The target is a TonB-dependent receptor from Phnomibacter ginsenosidimutans.

Target sequence: MLTYGVEIRTLNDVSLRWRKNAGRQWTFAMQGKRGSNELQTPNPKFDNRNYAVTYYELMPSITYTLGAKFRATTLYKWNEKKGNANSIPQLSTTNSLQVESKYNLVQSGVFTAKLTYSSIDFTGTSNSTVSYFMLDGLQPGKNFLWNIDFTKRLANALEISFQYEGRKAGESRTVHVGRASLRAVL

Starting minibinder sequence: SSWSVELTIKNEIEIKFPDGSEIILKIEIVYKVSYPDNTLIPYFEKRIRIRASDGFEIDILIIIKFIFHN

Here is the predicted structure of the unmutated complex.
């Protein structure tokens, strides 16, 4: 006999985003959020899955745009998450820097590259339902992520794409994933 | 130059049942003010998604724009 519990997840979030275009090339933005993420199980047998977390986030960013051919965004994120899981205190503080560039190279296709560094200071229960949310799916300590995406239309009927991503999370080995595809676009 | 300010309020409730079925209720309210457009159109969206354990899904989306008059 398998035992199943009802799970009720509640998310509340309030965010404010300010954005300013300064001429045609520069965009400045600031976003702040405050919210909560809770999981409750009415069946006491599953109480060890319960959590309640409150979070705050600030994300300033700057975007540079040059016509239709180039755009680059630098984004910083500060995030704090605090709460309890199974009566055990959970606290994380994340500081991240991300740079994303997009090149539209006429006749050569579209390149997108993204680099992310995240530093996470975490106190709490590892390998739990809440730890994925607390760590944004990363590891405590230093995390490096990078992505390259390329898409080109070959002759009017074909599109080729290439996607590469790599990551180094905490003390783990570096992981590399590459994908290539071809689509008929008729 | 131009600028905008956007306030978003989200509430989401997800209920998962042991048989794999789920109910998702989402409410999103957005207020946005832009310059030089000087337009204020409050936006309301409500989504109700019900998914059966066999994968059948009902997804109801209600969007309301409020016309702001002086």

The structures and binding effects described here, however plausible, are computed predictions rather than measurements.

Problem: Does p.Trp3Tyr strengthen how the binder holds onto the target?

Solution: No, predicted binding stays roughly where it was. Trp3, in the binder's first strand, rests against target Lys20, and tyrosine does the same. Either aromatic ring seems able to cover the lysine's hydrocarbon stem. The starting design remains the best so far.

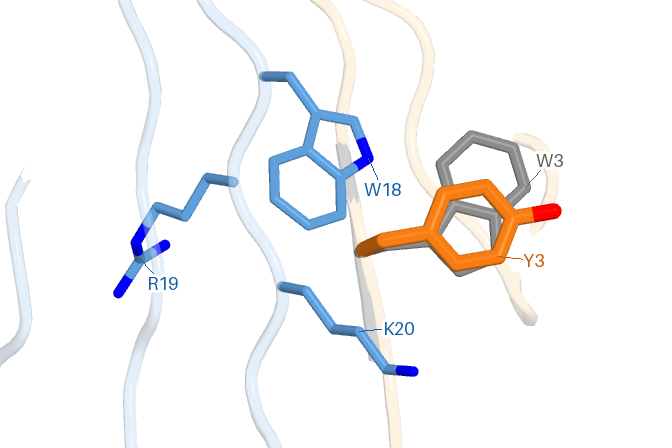
The p.Trp3Tyr site, with the old side chain in gray, the new one in orange, and target Trp18, Arg19 and Lys20 in blue. Throughout, dashed lines are the polar contacts of just the one model drawn; the discussion ignores those that don't recur across predictions.

Problem: If p.Thr8Ile went into the binder, would the complex be more or less stable?

Solution: About equally stable, by prediction. First-strand position 8 keeps its backbone hydrogen bonding with target Ser15, which needs no threonine hydroxyl. Binder Glu6 gains a salt bridge to target Arg17 without evident benefit, and Thr8 stays.

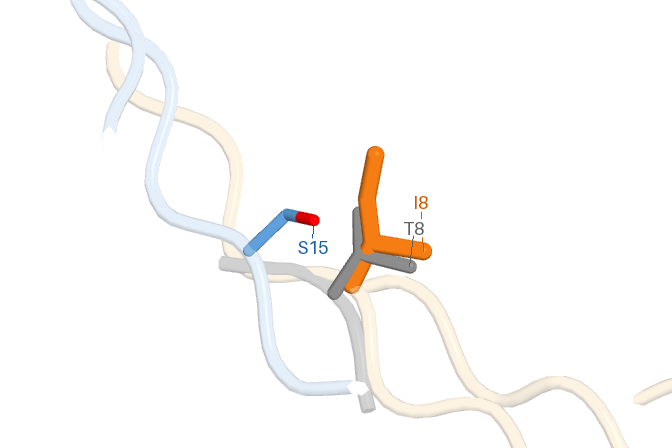
The p.Thr8Ile replacement beside target Ser15.

Problem: Does the p.Glu6Asp variant enhance binding to the target?

Solution: No, modelled binding is essentially unaltered. Both acids pair with target Arg17 through the first strand's main chain, which may be why a shorter side chain matters little. Glu6 is retained.

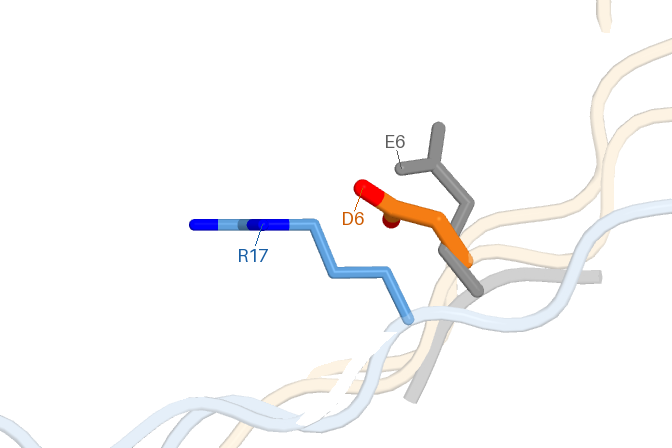
The p.Glu6Asp replacement beside target Arg17.

Problem: Suppose someone swapped in p.Glu28Lys. Would that be an upgrade for binding?

Solution: Yes, a predicted upgrade, and Lys28 is carried forward. Position 28 lies in the binder's second strand, where neither residue keeps in contact with the target. The salt bridge from binder Glu12 to target Arg9 actually disappears, so the contacts do not explain the gain. Reversing the charge might instead suit the binder's own fold.

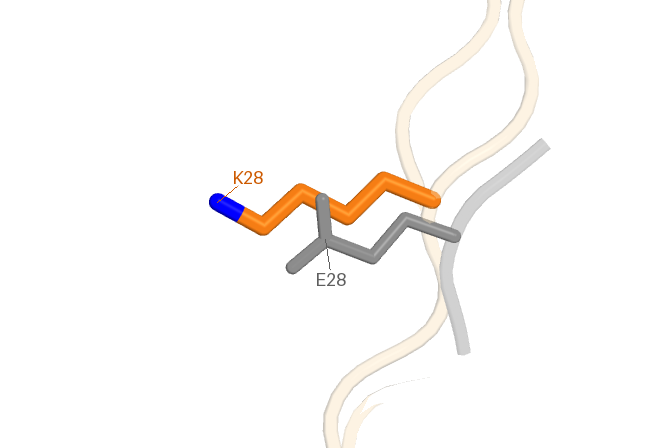
The p.Glu28Lys site, with no target residue near enough to be drawn.

Problem: Does p.Lys16Tyr strengthen the binder's hold on the target?

Solution: No, computed binding stays near that of the best design so far. Late in the first strand, tyrosine preserves the backbone pairing with target Glu7 and leans on target Leu2, while binder Pro18 gains contact with target Val6. The salt bridge from binder Glu14 to target Arg9 is lost, perhaps offsetting the added packing. Lys16 stays.

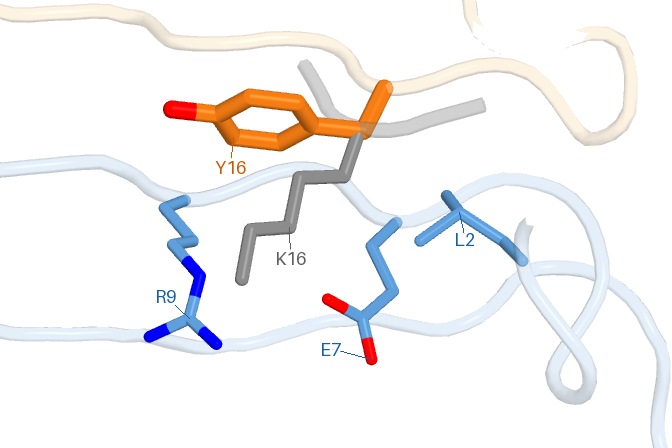
The p.Lys16Tyr replacement with target Leu2, Glu7 and Arg9.

Problem: If p.Ser2Arg + p.Glu6Asp + p.Ile13Asp went into the binder, would the complex be more or less stable?

Solution: About equally stable in the model, so these first-strand replacements are dropped. Binder Arg2 keeps the backbone pairing with target Asn21 but loses serine's additional hydrogen bond to it, and binder Asp6 still pairs with target Arg17. Binder Ile13 only grazes target Ile8, Arg9 and Thr10, whereas aspartate there hydrogen bonds to that threonine.

Farther along, binder Lys16 and Pro18 pick up contacts with target Leu2, and Pro18 takes over from binder Phe17 against target Val6. Gains and losses may cancel.

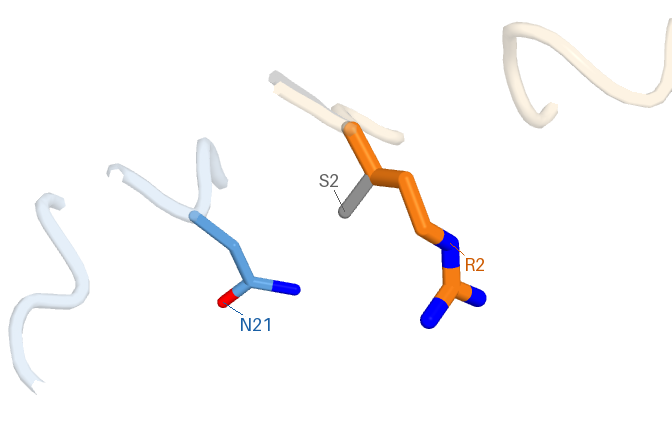
The p.Ser2Arg replacement beside target Asn21.

Problem: Does the p.Leu7Glu variant enhance binding to the target?

Solution: No, it sharply reduces predicted binding, and Leu7 stays. This first-strand leucine nestles against target Leu16. The candidate cannot be placed reliably on the target, so its contacts are unknown. A likely cause is the cost of pressing a charged, water-loving carboxylate against a nonpolar side chain.

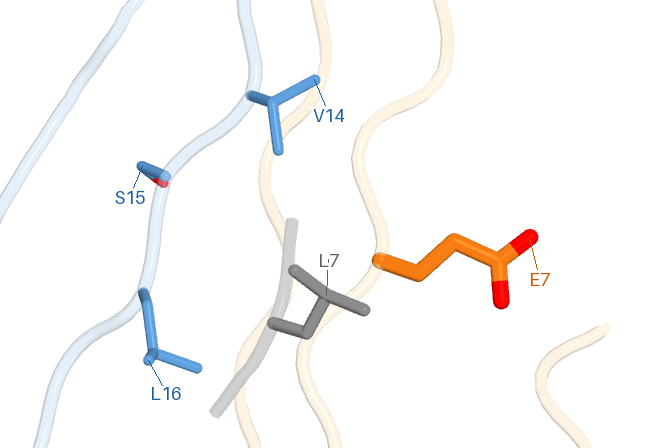
The p.Leu7Glu variant laid onto the earlier design's pose, with target Val14, Ser15 and Leu16.

Problem: Suppose someone swapped in p.Ile13Phe + p.Ile15Asp + p.Lys32Glu. Would that be an upgrade?

Solution: No, a large predicted downgrade with no trustworthy bound arrangement, and the candidate is discarded. Beforehand, binder Ile15 sits against target Ile8, its first-strand neighbor Ile13 only brushes the target, and second-strand Lys32 has no lasting contact with it. Putting a charge into the hydrophobic contact at position 15 is a plausible cause, but none of these replacements is tested alone.

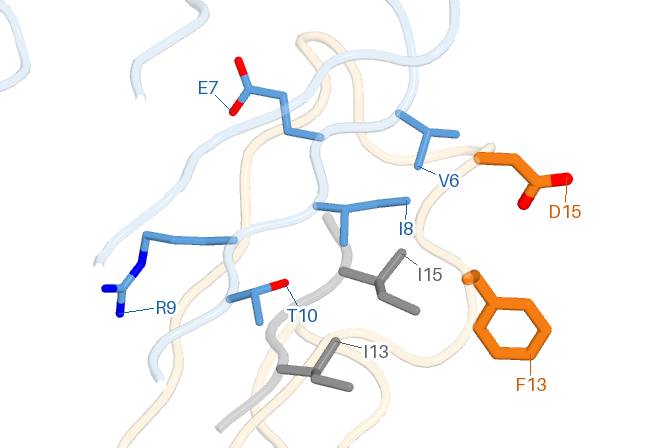
The p.Ile13Phe + p.Ile15Asp replacements laid onto the earlier design's pose, with target Val6 through Thr10.

Problem: Does p.Thr8Glu strengthen how the binder holds onto the target?

Solution: No, binding is expected to stay roughly level, and Thr8 remains. Glutamate brings its negative charge close to target Asp13 but preserves the backbone pairing with target Ser15. Any repulsion appears tolerable, perhaps because water screens it.

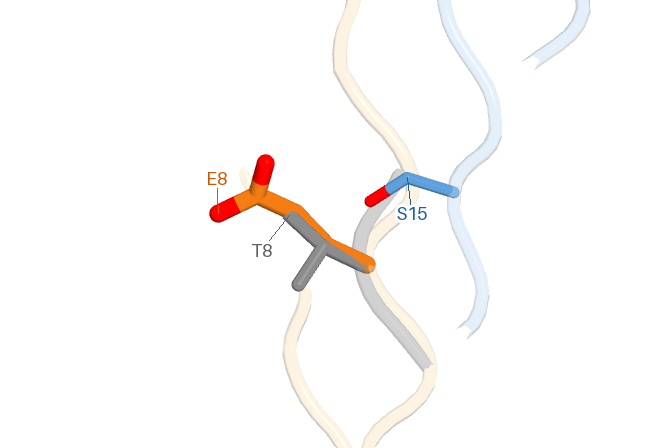
The p.Thr8Glu replacement beside target Ser15.

Problem: If p.Thr8His went into the binder, would the complex be more or less stable?

Solution: About equally stable, as computed, so histidine is not adopted. It keeps the backbone link to target Ser15 and lays its ring against target Arg17, while binder Pro18 meets target Val6. With threonine, isoleucine, glutamate and histidine faring alike, position 8 seems to contribute mainly its backbone.

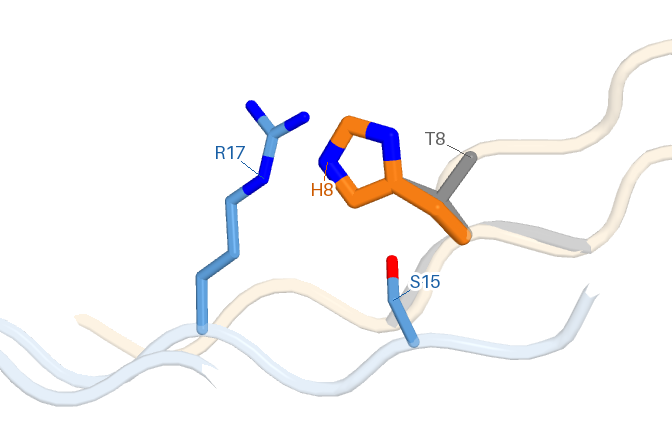
The p.Thr8His replacement with target Ser15 and Arg17.

Problem: Does the p.Asn11Arg variant enhance binding to the target?

Solution: Yes, it enhances predicted binding, and Arg11 joins Lys28 in the best design so far. First-strand Asn11 hydrogen bonds to target Asn12, and arginine both bonds to that residue and lies against it. A long side chain with a polar tip can do both jobs, which may explain the gain. Binder Pro18 also gains contact with target Val6.

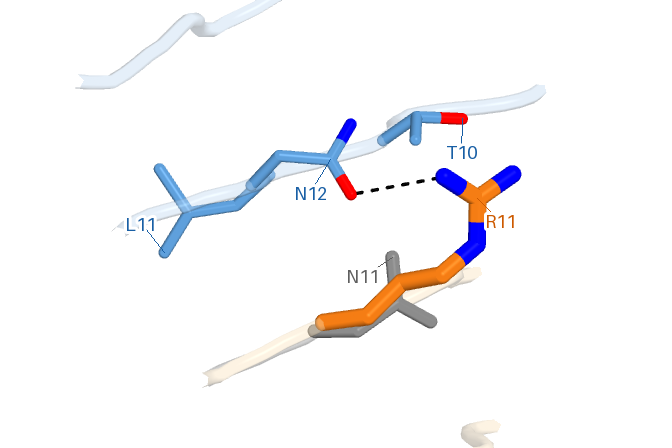
The p.Asn11Arg replacement with target Thr10, Leu11 and Asn12.

Problem: Suppose someone swapped in p.Ile9His. Would that be an upgrade for binding?

Solution: No, a predicted downgrade, so Ile9 stays. Both side chains reach from the first strand to target Val14, so the difference probably lies in the quality of that contact. Histidine's flat, polar ring is a less natural partner for valine than isoleucine's branched hydrocarbon.

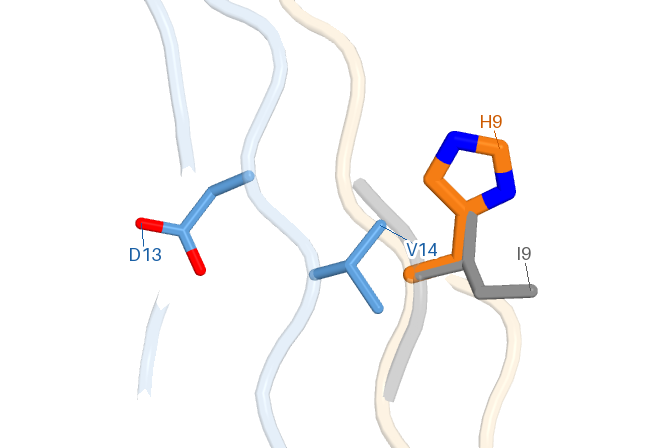
The p.Ile9His replacement with target Asp13 and Val14.

Problem: Does p.Pro18Asp strengthen the binder's hold on the target?

Solution: No, modelled binding hardly moves. Pro18, in the loop after the binder's first strand, touches target Gly5 and Val6. Aspartate touches target Thr3 and Gly5 and hydrogen bonds to the glycine's backbone. Trading nonpolar contact for polar bonds appears to be an even exchange, and Pro18 is kept.

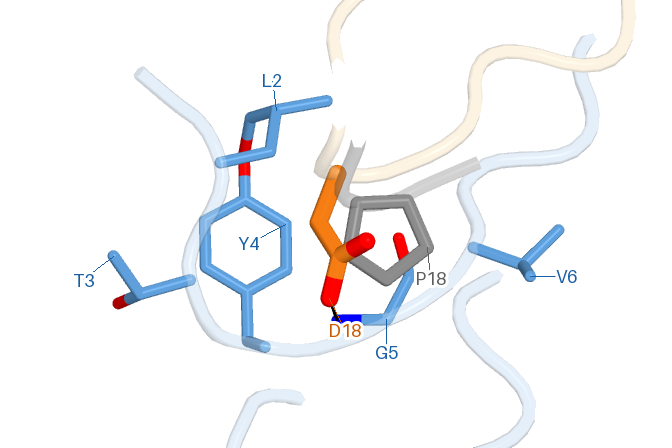
The p.Pro18Asp replacement with target Leu2 through Val6.

Problem: If p.Lys10Ile went into the binder, would the complex be more or less stable?

Solution: About equally stable by prediction, and Lys10 stays. Isoleucine maintains the first strand's backbone pairing with target Asp13 but gives up lysine's packing against it, and binder Glu12 loses its packing against target Leu11. Again the main chain seems to matter more than the side chain.

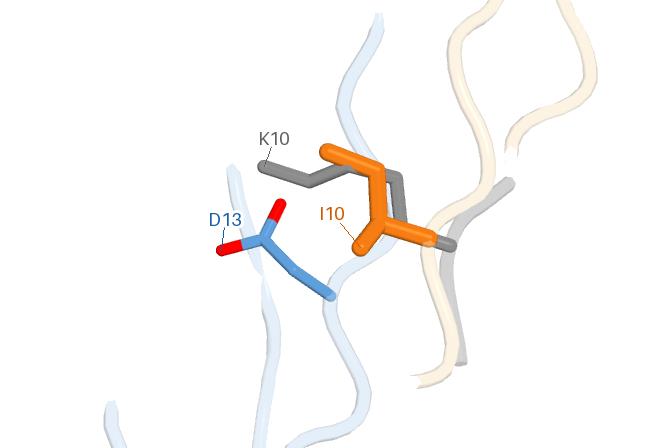
The p.Lys10Ile replacement beside target Asp13.

Problem: Does the p.Arg11Gln + p.Pro36Ser + p.Ile67Thr variant enhance binding to the target?

Solution: Yes, it enhances computed binding, and all three replacements enter the best design so far. The amide-bearing Gln11 still hydrogen bonds to target Asn12, though without arginine's packing. Binder positions 36, in the second strand, and 67, in the fourth, have no persistent target contact before or after.

Packing is also lost from binder Val5, Lys10 and Glu12 to target Leu16, Asp13 and Leu11, respectively, so the contacts leave the gain unexplained. Removing a proline from a strand could help the fold, but no single replacement can take the credit.

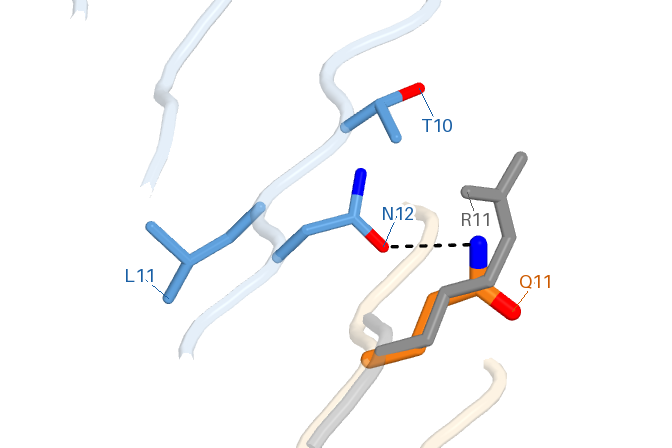
The p.Arg11Gln replacement with target Thr10, Leu11 and Asn12.

Problem: Suppose someone swapped in p.Leu25Arg. Would that be an upgrade?

Solution: No, a downgrade in the model, and Leu25 remains. Neither residue at this second-strand position steadily engages the target, and binder Val5, Lys10 and Glu12 even regain the packing just lost. The interface offers no explanation, though a charge in place of leucine may unsettle the binder's own structure.

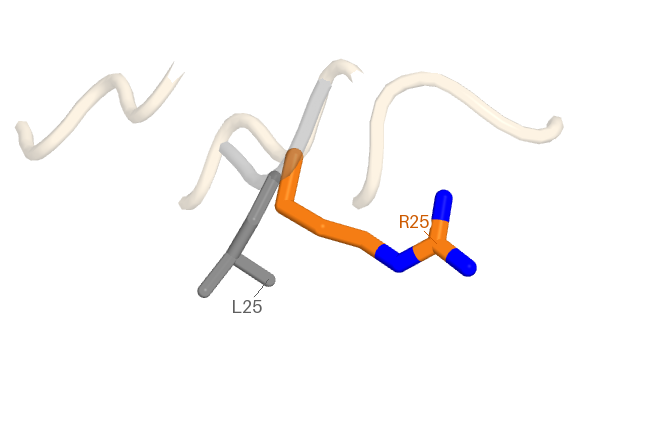
The p.Leu25Arg site, with no target residue close enough to appear.

Problem: Does p.Ile9Val + p.Lys10Ile + p.Pro18Lys strengthen how the binder holds onto the target?

Solution: No, predicted binding gets much weaker, and the candidate is set aside. Binder Val9 still meets target Val14, and binder Ile10 still pairs with the backbone of target Asp13. In the binder's loop, Pro18 rests on target Gly5, whereas lysine only skims target Leu2 and Gly5. Since p.Lys10Ile alone is neutral in an earlier design, the smaller side chain at 9 and the looser loop are likelier causes, though their effects cannot be separated.

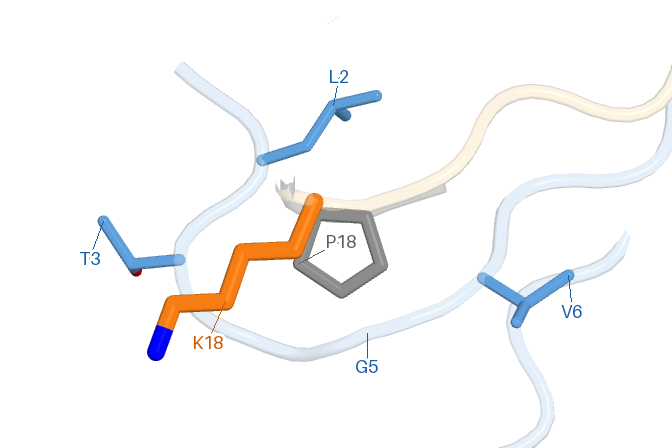
The p.Pro18Lys replacement with target Leu2, Thr3, Gly5 and Val6.

The best design overall carries p.Asn11Gln + p.Glu28Lys + p.Pro36Ser + p.Ile67Thr. Its predicted binding is far better than that of the start, and its interface is modelled with confidence.

Final sequence: SSWSVELTIKQEIEIKFPDGSEIILKIKIVYKVSYSDNTLIPYFEKRIRIRASDGFEIDILIIIKFTFHN

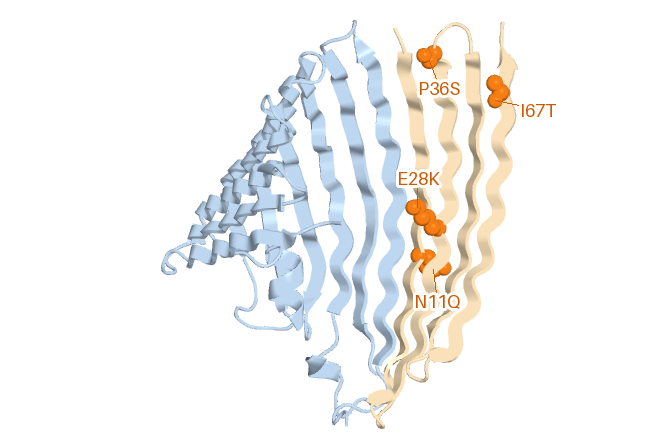
The whole final complex, with the target in pale blue, the binder in pale orange, and side chains that differ from the start as orange spheres.

The predictions favor a binder that lays its first strand alongside a target strand. Binder positions 2, 4, 6, 8, 10, 12, 14 and 16 pair through the backbone with target Asn21, Arg19, Arg17, Ser15, Asp13, Leu11, Arg9 and Glu7, respectively. Those tested singly tolerate other side chains without benefiting. Binder Glu12 and Glu14 also form salt bridges to target Arg9, although neither is ever replaced.

Between the paired positions, the predictions favor hydrophobic side chains at binder Leu7 and Ile9, facing target Leu16 and Val14, and probably at binder Ile15, facing target Ile8. Tryptophan or tyrosine serves at binder position 3 against target Lys20, glutamine or arginine at 11 supplies a hydrogen bond to target Asn12, and proline or aspartate at 18 keeps the loop against target Gly5.

Away from the interface, the favored binder has Leu25 and Lys28, with Ser36 and Thr67 supported only in combination with Gln11. The predictions argue against putting charged or polar residues into the hydrophobic contacts, against arginine at position 25, and against assuming that more contacts mean tighter binding.